The target is a thioesterase family protein from Actinomycetota.

Target sequence: MTAIEPGLTNSQTYTVTDDMSPPHLPMKVLSTPDMIRLIEGTCLFGVQPHLPEGQTTVGIHVCVSHAASVASGDDIQIDAVLSEVDRKRLVFDVKVTSGDKLVSEGTHQRFIVG

Starting minibinder sequence: DNELERKVERLIAYLAEQLKEYFEKDPNVKVLKINIYVKGEWVVFKIIYTDKSRGGGEEVELFLVMIDDLVELAKKQ

The two are predicted to dock like this:
Amino acid sequence: MTAIEPGLTNSQTYTVTDDMSPPHLPMKVLSTPDMIRLIEGTCLFGVQPHLPEGQTTVGIHVCVSHAASVASGDDIQIDAVLSEVDRKRLVFDVKVTSGDKLVSEGTHQRFIVG
Amino acid sequence: DNELERKVERLIAYLAEQLKEYFEKDPNVKVLKINIYVKGEWVVFKIIYTDKSRGGGEEVELFLVMIDDLVELAKKQ
């Protein structure tokens, strides 16, 4: 197992696409469920390279805001910082921005399995 | 697919065992029960435990895992 320590970061930029929008609304904007999926992916891919083969993580907790809309075609940046490690429990501080807008912030926890 | 369903059930049981071990690694903690149920798109692990360092009363913690994540993990086995 490589060391997984607080301070580990991963930042990703995503372009919002039409299929990330609520299907029954006329507006093509990033939905909350799809934003959370991207947050989970950013945390997952940030920690995965540091795990021994055969191990991965599963999400066990999400507590984030959704404070601004982002239209399809616009970019978001997700910044994830590993802030706590308690054995198999990992806590990430997360922030989602689009240009100057704060879109989301909060925490996401993952649990090491395998 | 019956095989995939069995893999998901085994993964859920495995996670419950891992959660018990995680909590009981602290010698002050005893897991009394883990209730597992589905709510919406989530499998909820409701851990009921006692912690002597916090007075020994019953405490509850919830872990919520997306069903889709469990299915994807089960496919990779």
């Amino acid at each position: 197992m490589t060391a997984i320590e607080p301070g580990l970061t991963n930042s990703q930029t995503y372009t919002v696409t039409d299929d990330m929008s609520p299907p029954h609304l006329p507006m093509k904007v990033l939905s909350t469920p799809d934003m959370i999926r991207l947050i989970e992916g950013t945390c997952l891919f940030g920690v995965q390279p540091h795990l021994p083969e055969g191990q991965t993580t599963v999400g066990i907790h999400v507590c984030v805001s959704h404070a601004a809309s982002v239209a399809s075609g616009d970019d978001i940046q997700i910044d994830a910082v590993l802030s706590e490690v308690d054995r198999k429990r990992l806590v990430f501080d997360v922030k989602v921005t689009s240009g100057d807008k704060l879109v989301s912030e909060g925490t996401h926890q993952r649990f090491i399995v395998g | 697919d019956n095989e995939l369903e069995r893999k998901v059930e085994r993964l859920i049981a495995y996670l419950a065992e891992q959660l018990k071990e995680y909590f009981e690694k602290d010698p002050n903690v005893k897991v009394l029960k883990i209730n597992i149920y589905v709510k919406g798109e989530w499998v909820v692990f409701k851990i009921i435990y006692t912690d002597k360092s916090r007075g020994g009363g019953e405490e509850v913690e919830l872990f919520l895992v997306m069903i889709d994540d469990l299915v994807e993990l089960a496919k990779k086995q």

All structures and changes in binding described here are computed predictions rather than measurements.

## Trial 1: F to W at position 23

The variant with F to W at position 23, in the binder's first helix, is predicted to bind far more weakly than the starting design, which is the current lead. F23 only grazes target R89, and with W23 the binder can no longer be placed reliably. So marginal a contact explains little, although the larger ring may not fit the available space.

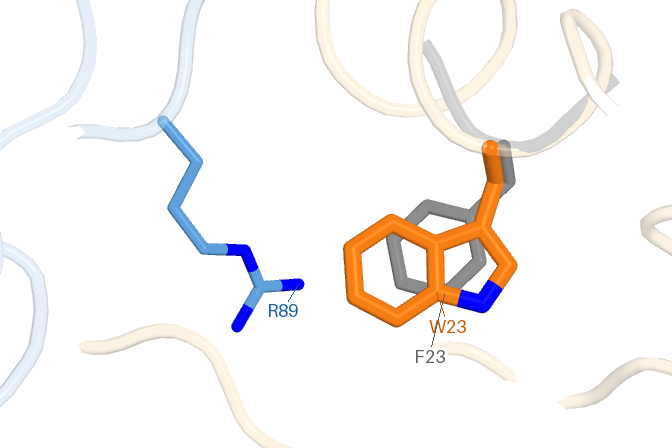
F to W at position 23, overlaid on the earlier pose near target R89, with the old side chain gray, the new one orange and target residues blue. These views use one predicted model apiece and draw its polar contacts as dashes; the text counts only contacts that most of the models share.

## Trial 2: V to T at position 65

Predicted binding strength with V to T at position 65, in the binder's third strand, is lower than for the current lead. V65 lightly touches target V58, G59 and I60, whereas the variant has no well-defined position on the target. Threonine is close to valine in shape, so the likely cost is a hydroxyl beside a nonpolar patch.

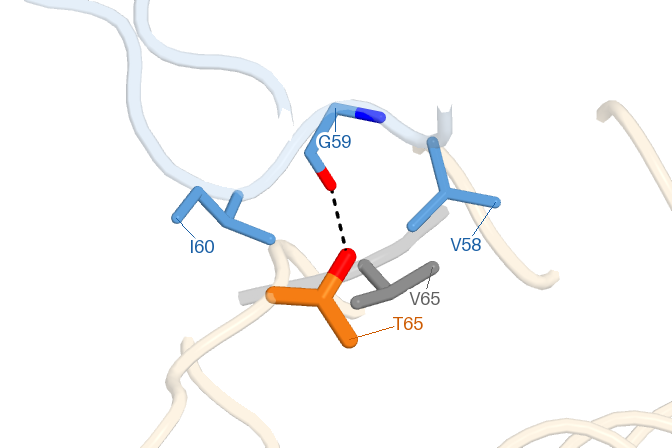
V to T at position 65, with target V58, G59 and I60.

## Trial 3: L to D at position 19

Should the binder carry L to D at position 19, in its first helix, its affinity is expected to fall sharply. L19 rests against target F111, and no dependable complex emerges with D19. Aspartate presumably removes a hydrophobic contact while placing a charge where it would be poorly solvated.

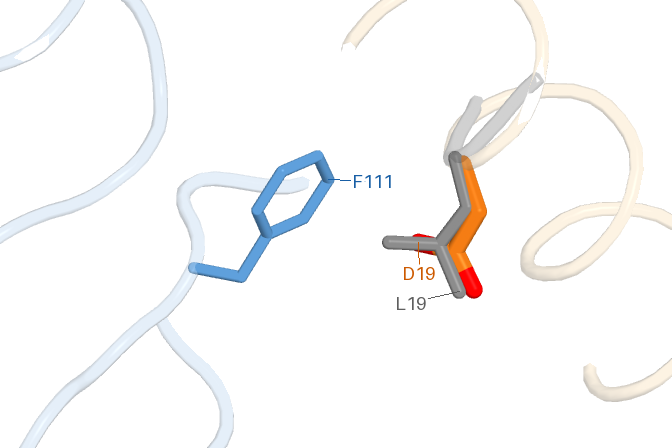
L to D at position 19, overlaid on the earlier pose beside target F111.

## Trial 4: Q to F at position 18

Owing to Q to F at position 18, also in the first helix, the modelled complex weakens greatly. Q18 forms a hydrogen bond with target K88, while the placement of the F18 variant is uncertain. A phenyl ring cannot accept that bond, and its bulk may add to the penalty.

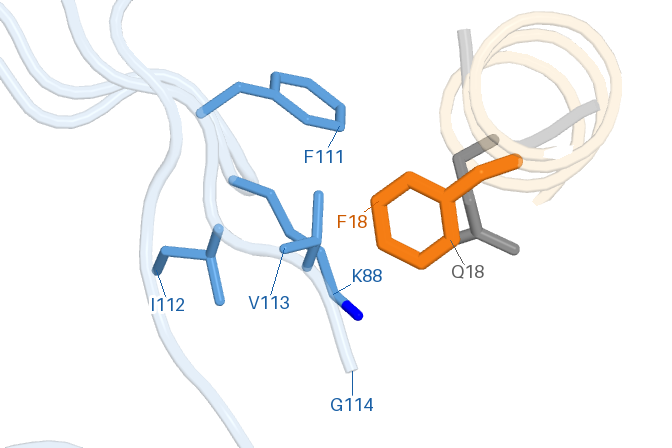
Q to F at position 18, with target K88, F111, I112, V113 and G114.

## Trial 5: Q to E at position 18

Assessed against the target, Q to E at position 18 gives essentially no change in predicted affinity. The hydrogen bond to target K88 becomes a salt bridge, and E18 also lies against target F111. Glutamate retains the shape and accepting ability of glutamine, and the cost of desolvating its charge may offset the added attraction. The mutation is not kept.

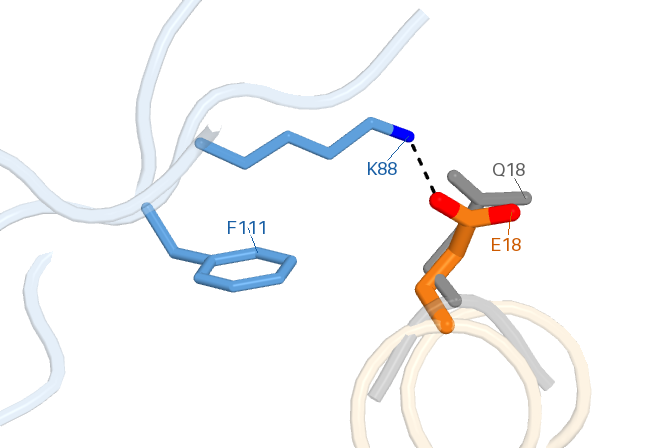
Q to E at position 18, with target K88 and F111.

## Trial 6: Q to H at position 18

The computed effect of Q to H at position 18 is strongly unfavorable for binding. The variant yields no trustworthy arrangement in which to look for the original bond to target K88. Histidine can accept hydrogen bonds, so polarity alone appears insufficient without the reach and flexibility of glutamine or glutamate.

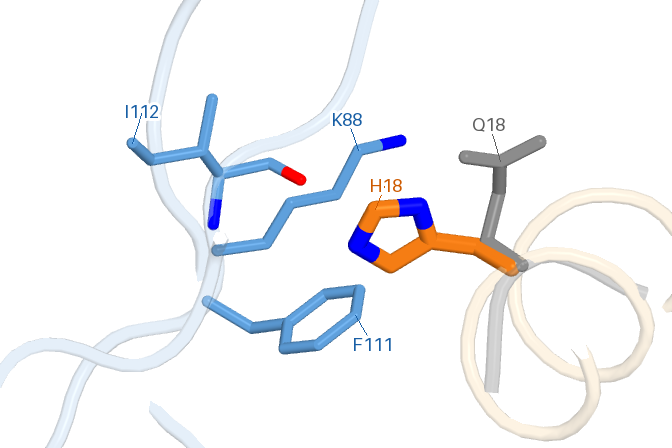
Q to H at position 18, overlaid on the earlier pose with target K88, F111 and I112.

## Trial 7: Q to Y at position 18

In predicted binding, the variant with Q to Y at position 18 is severely impaired. The glutamine that bonds to target K88 is again removed, and the binding mode is unresolved. Phenylalanine, histidine and tyrosine behave alike, suggesting that this site accommodates a slender polar chain better than a ring.

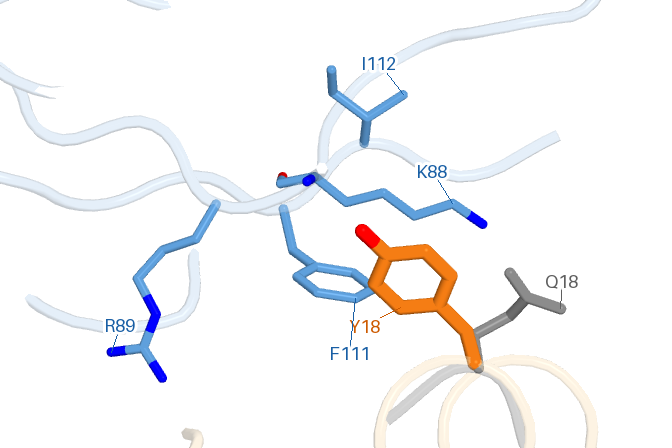
Q to Y at position 18, overlaid on the earlier pose with target K88, R89, F111 and I112.

## Trial 8: E to H at position 61

With E to H at position 61, in the third strand, modelled binding is much weaker than for the current lead. E61 forms a salt bridge with target R89, but the contacts of H61 cannot be assigned with confidence. A largely neutral histidine is probably a poor partner for the positive arginine.

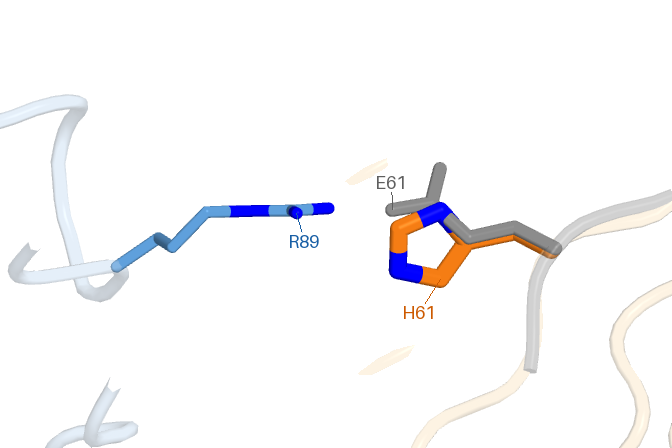
E to H at position 61, overlaid on the earlier pose beside target R89.

## Trial 9: V to D at position 65

If the binder carries V to D at position 65, its predicted affinity drops steeply. The light contact of valine with target V58, G59 and I60 gives way to an uncertain interface. Aspartate does more harm than threonine, consistent with a nonpolar site that tolerates a charge even less than a hydroxyl.

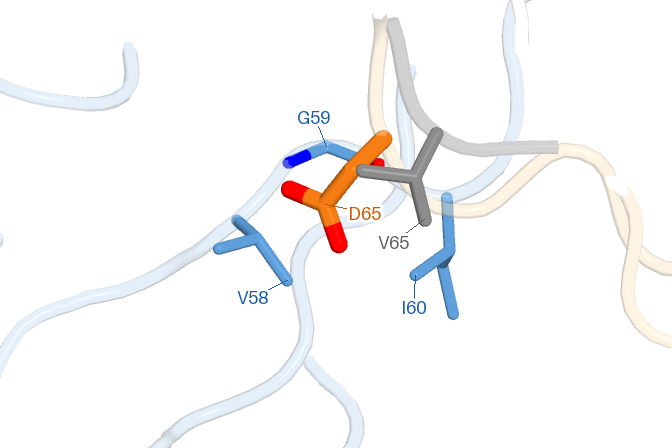
V to D at position 65, overlaid on the earlier pose with target V58, G59 and I60.

## Trial 10: F to Y at position 23

As a result of F to Y at position 23, the complex is predicted to weaken substantially. F23 merely brushes target R89, yet an added hydroxyl leaves the binder without a convincing placement. Tyrosine and tryptophan are both larger and more polar than phenylalanine and may disturb local packing, although the contacts do not establish this.

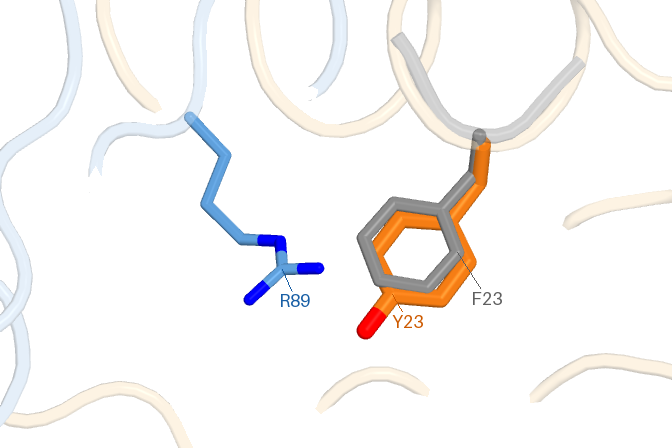
F to Y at position 23, with target R89.

## Trial 11: L to F at position 19

Modelled against the target, L to F at position 19 brings a large gain in affinity. Where L19 packs against target F111, F19 engages both F111 and I60. The larger ring plausibly fills the hydrophobic space between them. That appears to outweigh the losses elsewhere: the packing of binder L15 and L73 against target V113 and T56, respectively, and the hydrogen bond from binder Y22 to target R89. This variant replaces the starting design as the current lead.

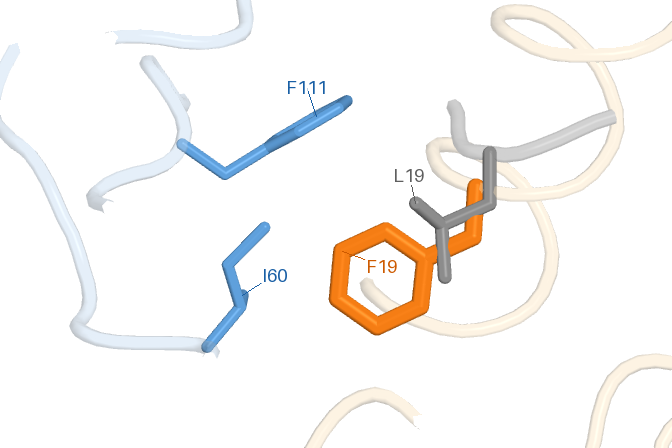
L to F at position 19, with target I60 and F111.

## Trial 12: E to Y at position 61

The mutation E to Y at position 61 is predicted to be highly unfavorable for binding. The salt bridge to target R89 is exchanged for a glancing contact with target Q109. Binder F63 also loses its packing against R89, although binder Y22 regains its hydrogen bond to that residue. Together with the histidine result, this points to a need for negative charge at position 61.

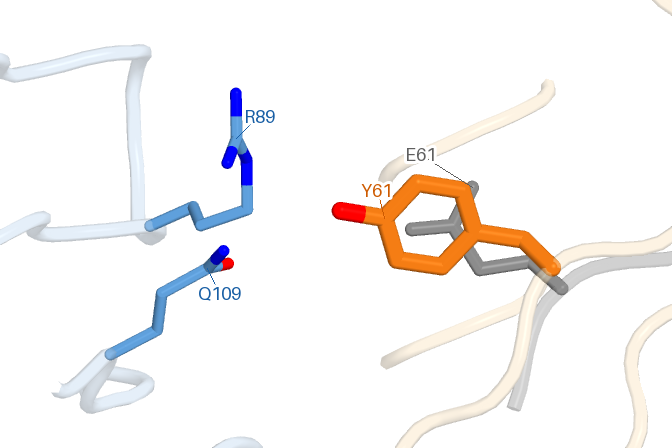
E to Y at position 61, with target R89 and Q109.

## Trial 13: Y to S at position 22

Computed binding is impaired by Y to S at position 22, in the first helix. Y22 lies across target D86, R87, R89 and F111 and hydrogen-bonds to D86, while its backbone bonds to R87. S22 keeps only the backbone bond and the F111 contact.

Elsewhere, binder L15 replaces Y14 against target V113, the backbone of binder F23 bonds to target R87, and binder F63 reaches target F111. These adjustments apparently cannot make up for the ring's broad surface.

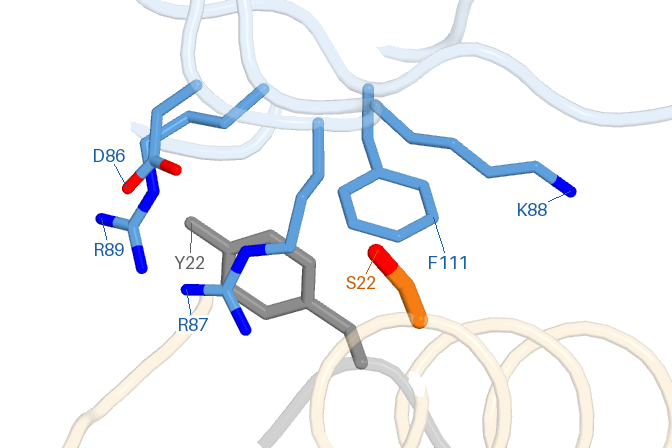
Y to S at position 22, with target D86, R87, K88, R89 and F111.

## Trial 14: F to Y at position 19

Predicted binding strength for F to Y at position 19 is below that of the current lead. Y19 preserves the packing against target I60 and F111, and binder F63 gains contact with F111, so the contacts do not explain the decline. One possibility is that a hydroxyl is costly to bury at this hydrophobic site.

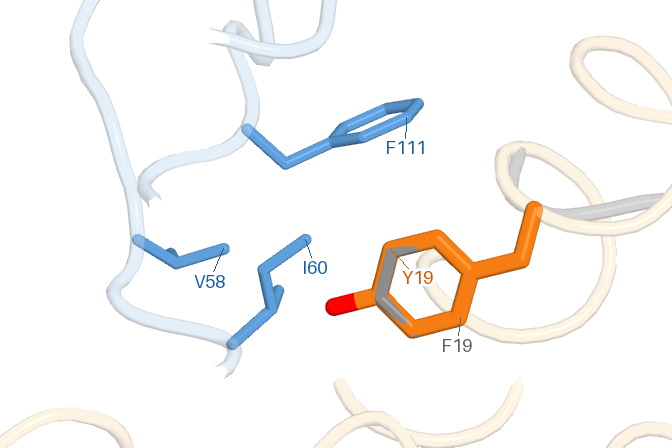
F to Y at position 19, with target V58, I60 and F111.

## Trial 15: Y to K at position 22

Should the binder carry Y to K at position 22, a large fall in affinity is expected. The ring covering target D86, R87, R89 and F111 is removed, and no clear binding geometry remains. Lysine may fare worse than serine because it also brings a positive charge close to the arginines.

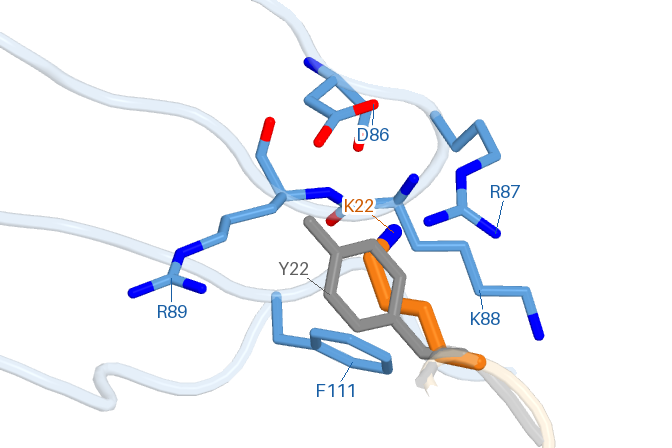
Y to K at position 22, overlaid on the earlier pose with target D86, R87, K88, R89 and F111.

## Trial 16: L to N at position 64

After L to N at position 64, in the third strand, the modelled complex stays about as strong as before. Both residues form a backbone hydrogen bond with the backbone of target I60. A main-chain interaction can survive a change of side chain, which probably explains the tolerance. The current lead retains L64.

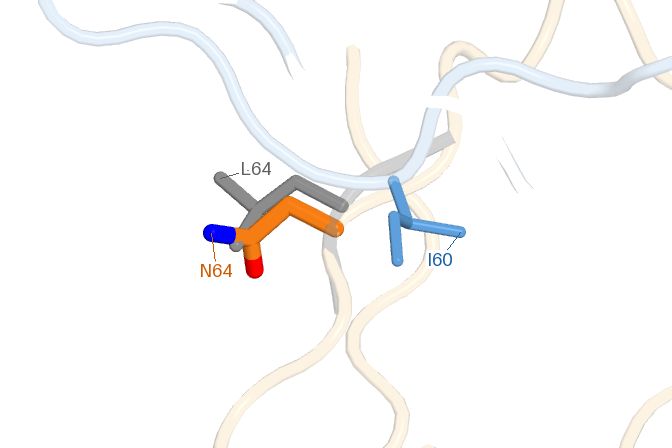
L to N at position 64, with target I60.

## Trial 17: Y to F at position 22

Evaluated against the target, Y to F at position 22 shows little or no change in predicted affinity. F22 gives up the hydrogen bond to target D86 but maintains the packing against target D86, R87, R89 and F111 and the backbone bond to R87. The ring therefore seems to matter more than the hydroxyl. Y22 stays in the current lead.

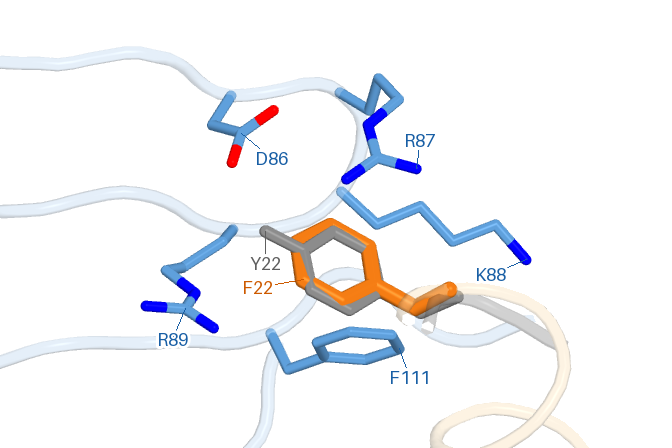
Y to F at position 22, with target D86, R87, K88, R89 and F111.

## Trial 18: K to E at position 25

The predicted effect of K to E at position 25, in the first helix, is favorable for binding. K25 lies against target R87, bringing like charges together. E25 keeps that packing and adds a salt bridge, while binder F63 gains contact with target F111. Replacing repulsion with attraction is the likely benefit, and E25 joins F19 in the current lead.

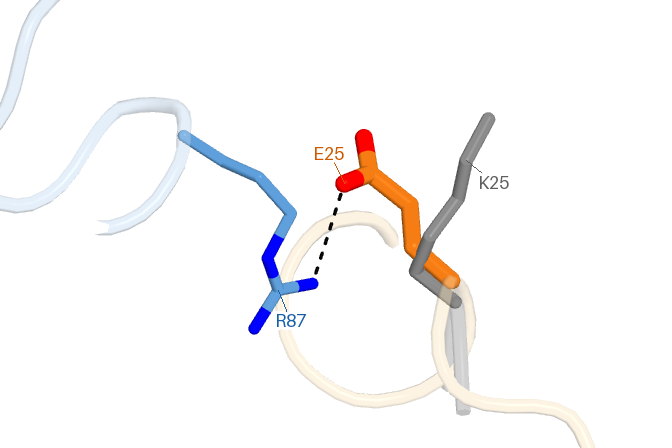
K to E at position 25, with target R87.

## Trial 19: D to E at position 69

Predicted binding is improved by D to E at position 69, in the second helix. D69 sits near the similarly charged target E40. E69 remains close to it, but also packs against target V58, hydrogen-bonds to the backbone of target G59 and forms a salt bridge with target R110. Binder Y22 recovers its hydrogen bond to target R89. Since the charge is unchanged, the gain probably comes from the reach of the extra methylene group. The mutation is kept.

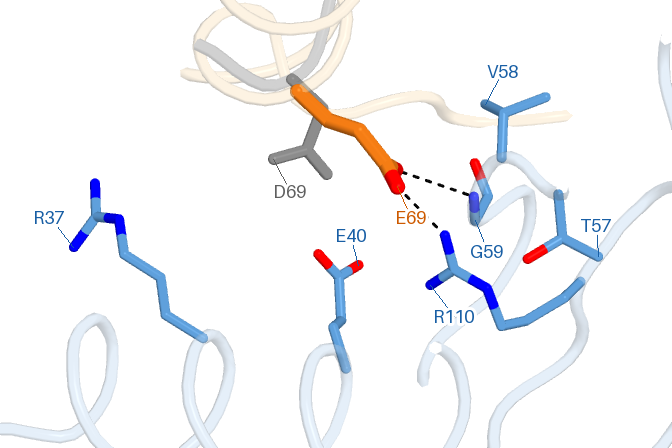
D to E at position 69, with target R37, E40, T57, V58, G59 and R110.

## The final design and the target's preferences

The best design in the series combines L to F at position 19, K to E at position 25 and D to E at position 69. It is predicted to bind far better than the starting design, and its interface is modelled with confidence.

Final sequence: DNELERKVERLIAYLAEQFKEYFEEDPNVKVLKINIYVKGEWVVFKIIYTDKSRGGGEEVELFLVMIDELVELAKKQ

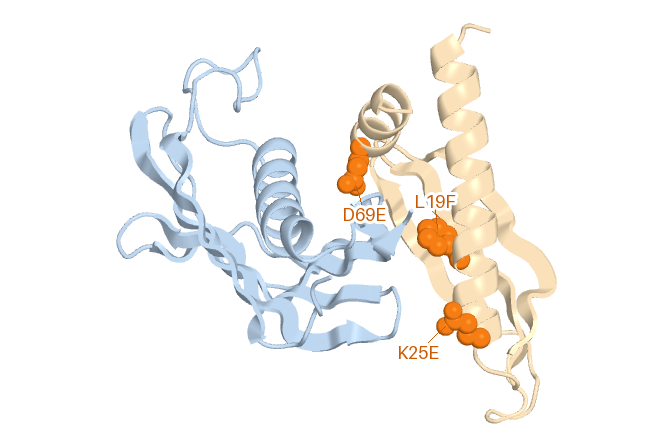
The final complex, with the target pale blue, the binder pale orange and the side chains that differ from the start as orange spheres.

The predictions favor a binder that covers target I60 and F111 with nonpolar side chains. Phenylalanine is the best residue tried at binder position 19, and either tyrosine or phenylalanine supplies the ring preferred at position 22. On the binder's third strand, F63 rests against target I60 and R89, while position 64 bonds through its backbone and accepts leucine or asparagine.

Around this center, the predictions favor acidic side chains that reach the target's arginines: glutamate at binder positions 25, 61 and 69 pairs with R87, R89 and R110, respectively. Position 18 suits glutamine or glutamate facing target K88. In the final model, binder Y14 also contacts target V113 and G114, binder M66 lies against target R37 and E40, and binder E41 and D68 form salt bridges with R37, although no trial tests these positions.

The predictions disfavor rings at binder position 18, aspartate or tyrosine at 19, serine or lysine at 22, and loss of the negative charge at 61. They also discourage enlarging binder F23 or making binder V65 polar, even though both residues touch the target only lightly.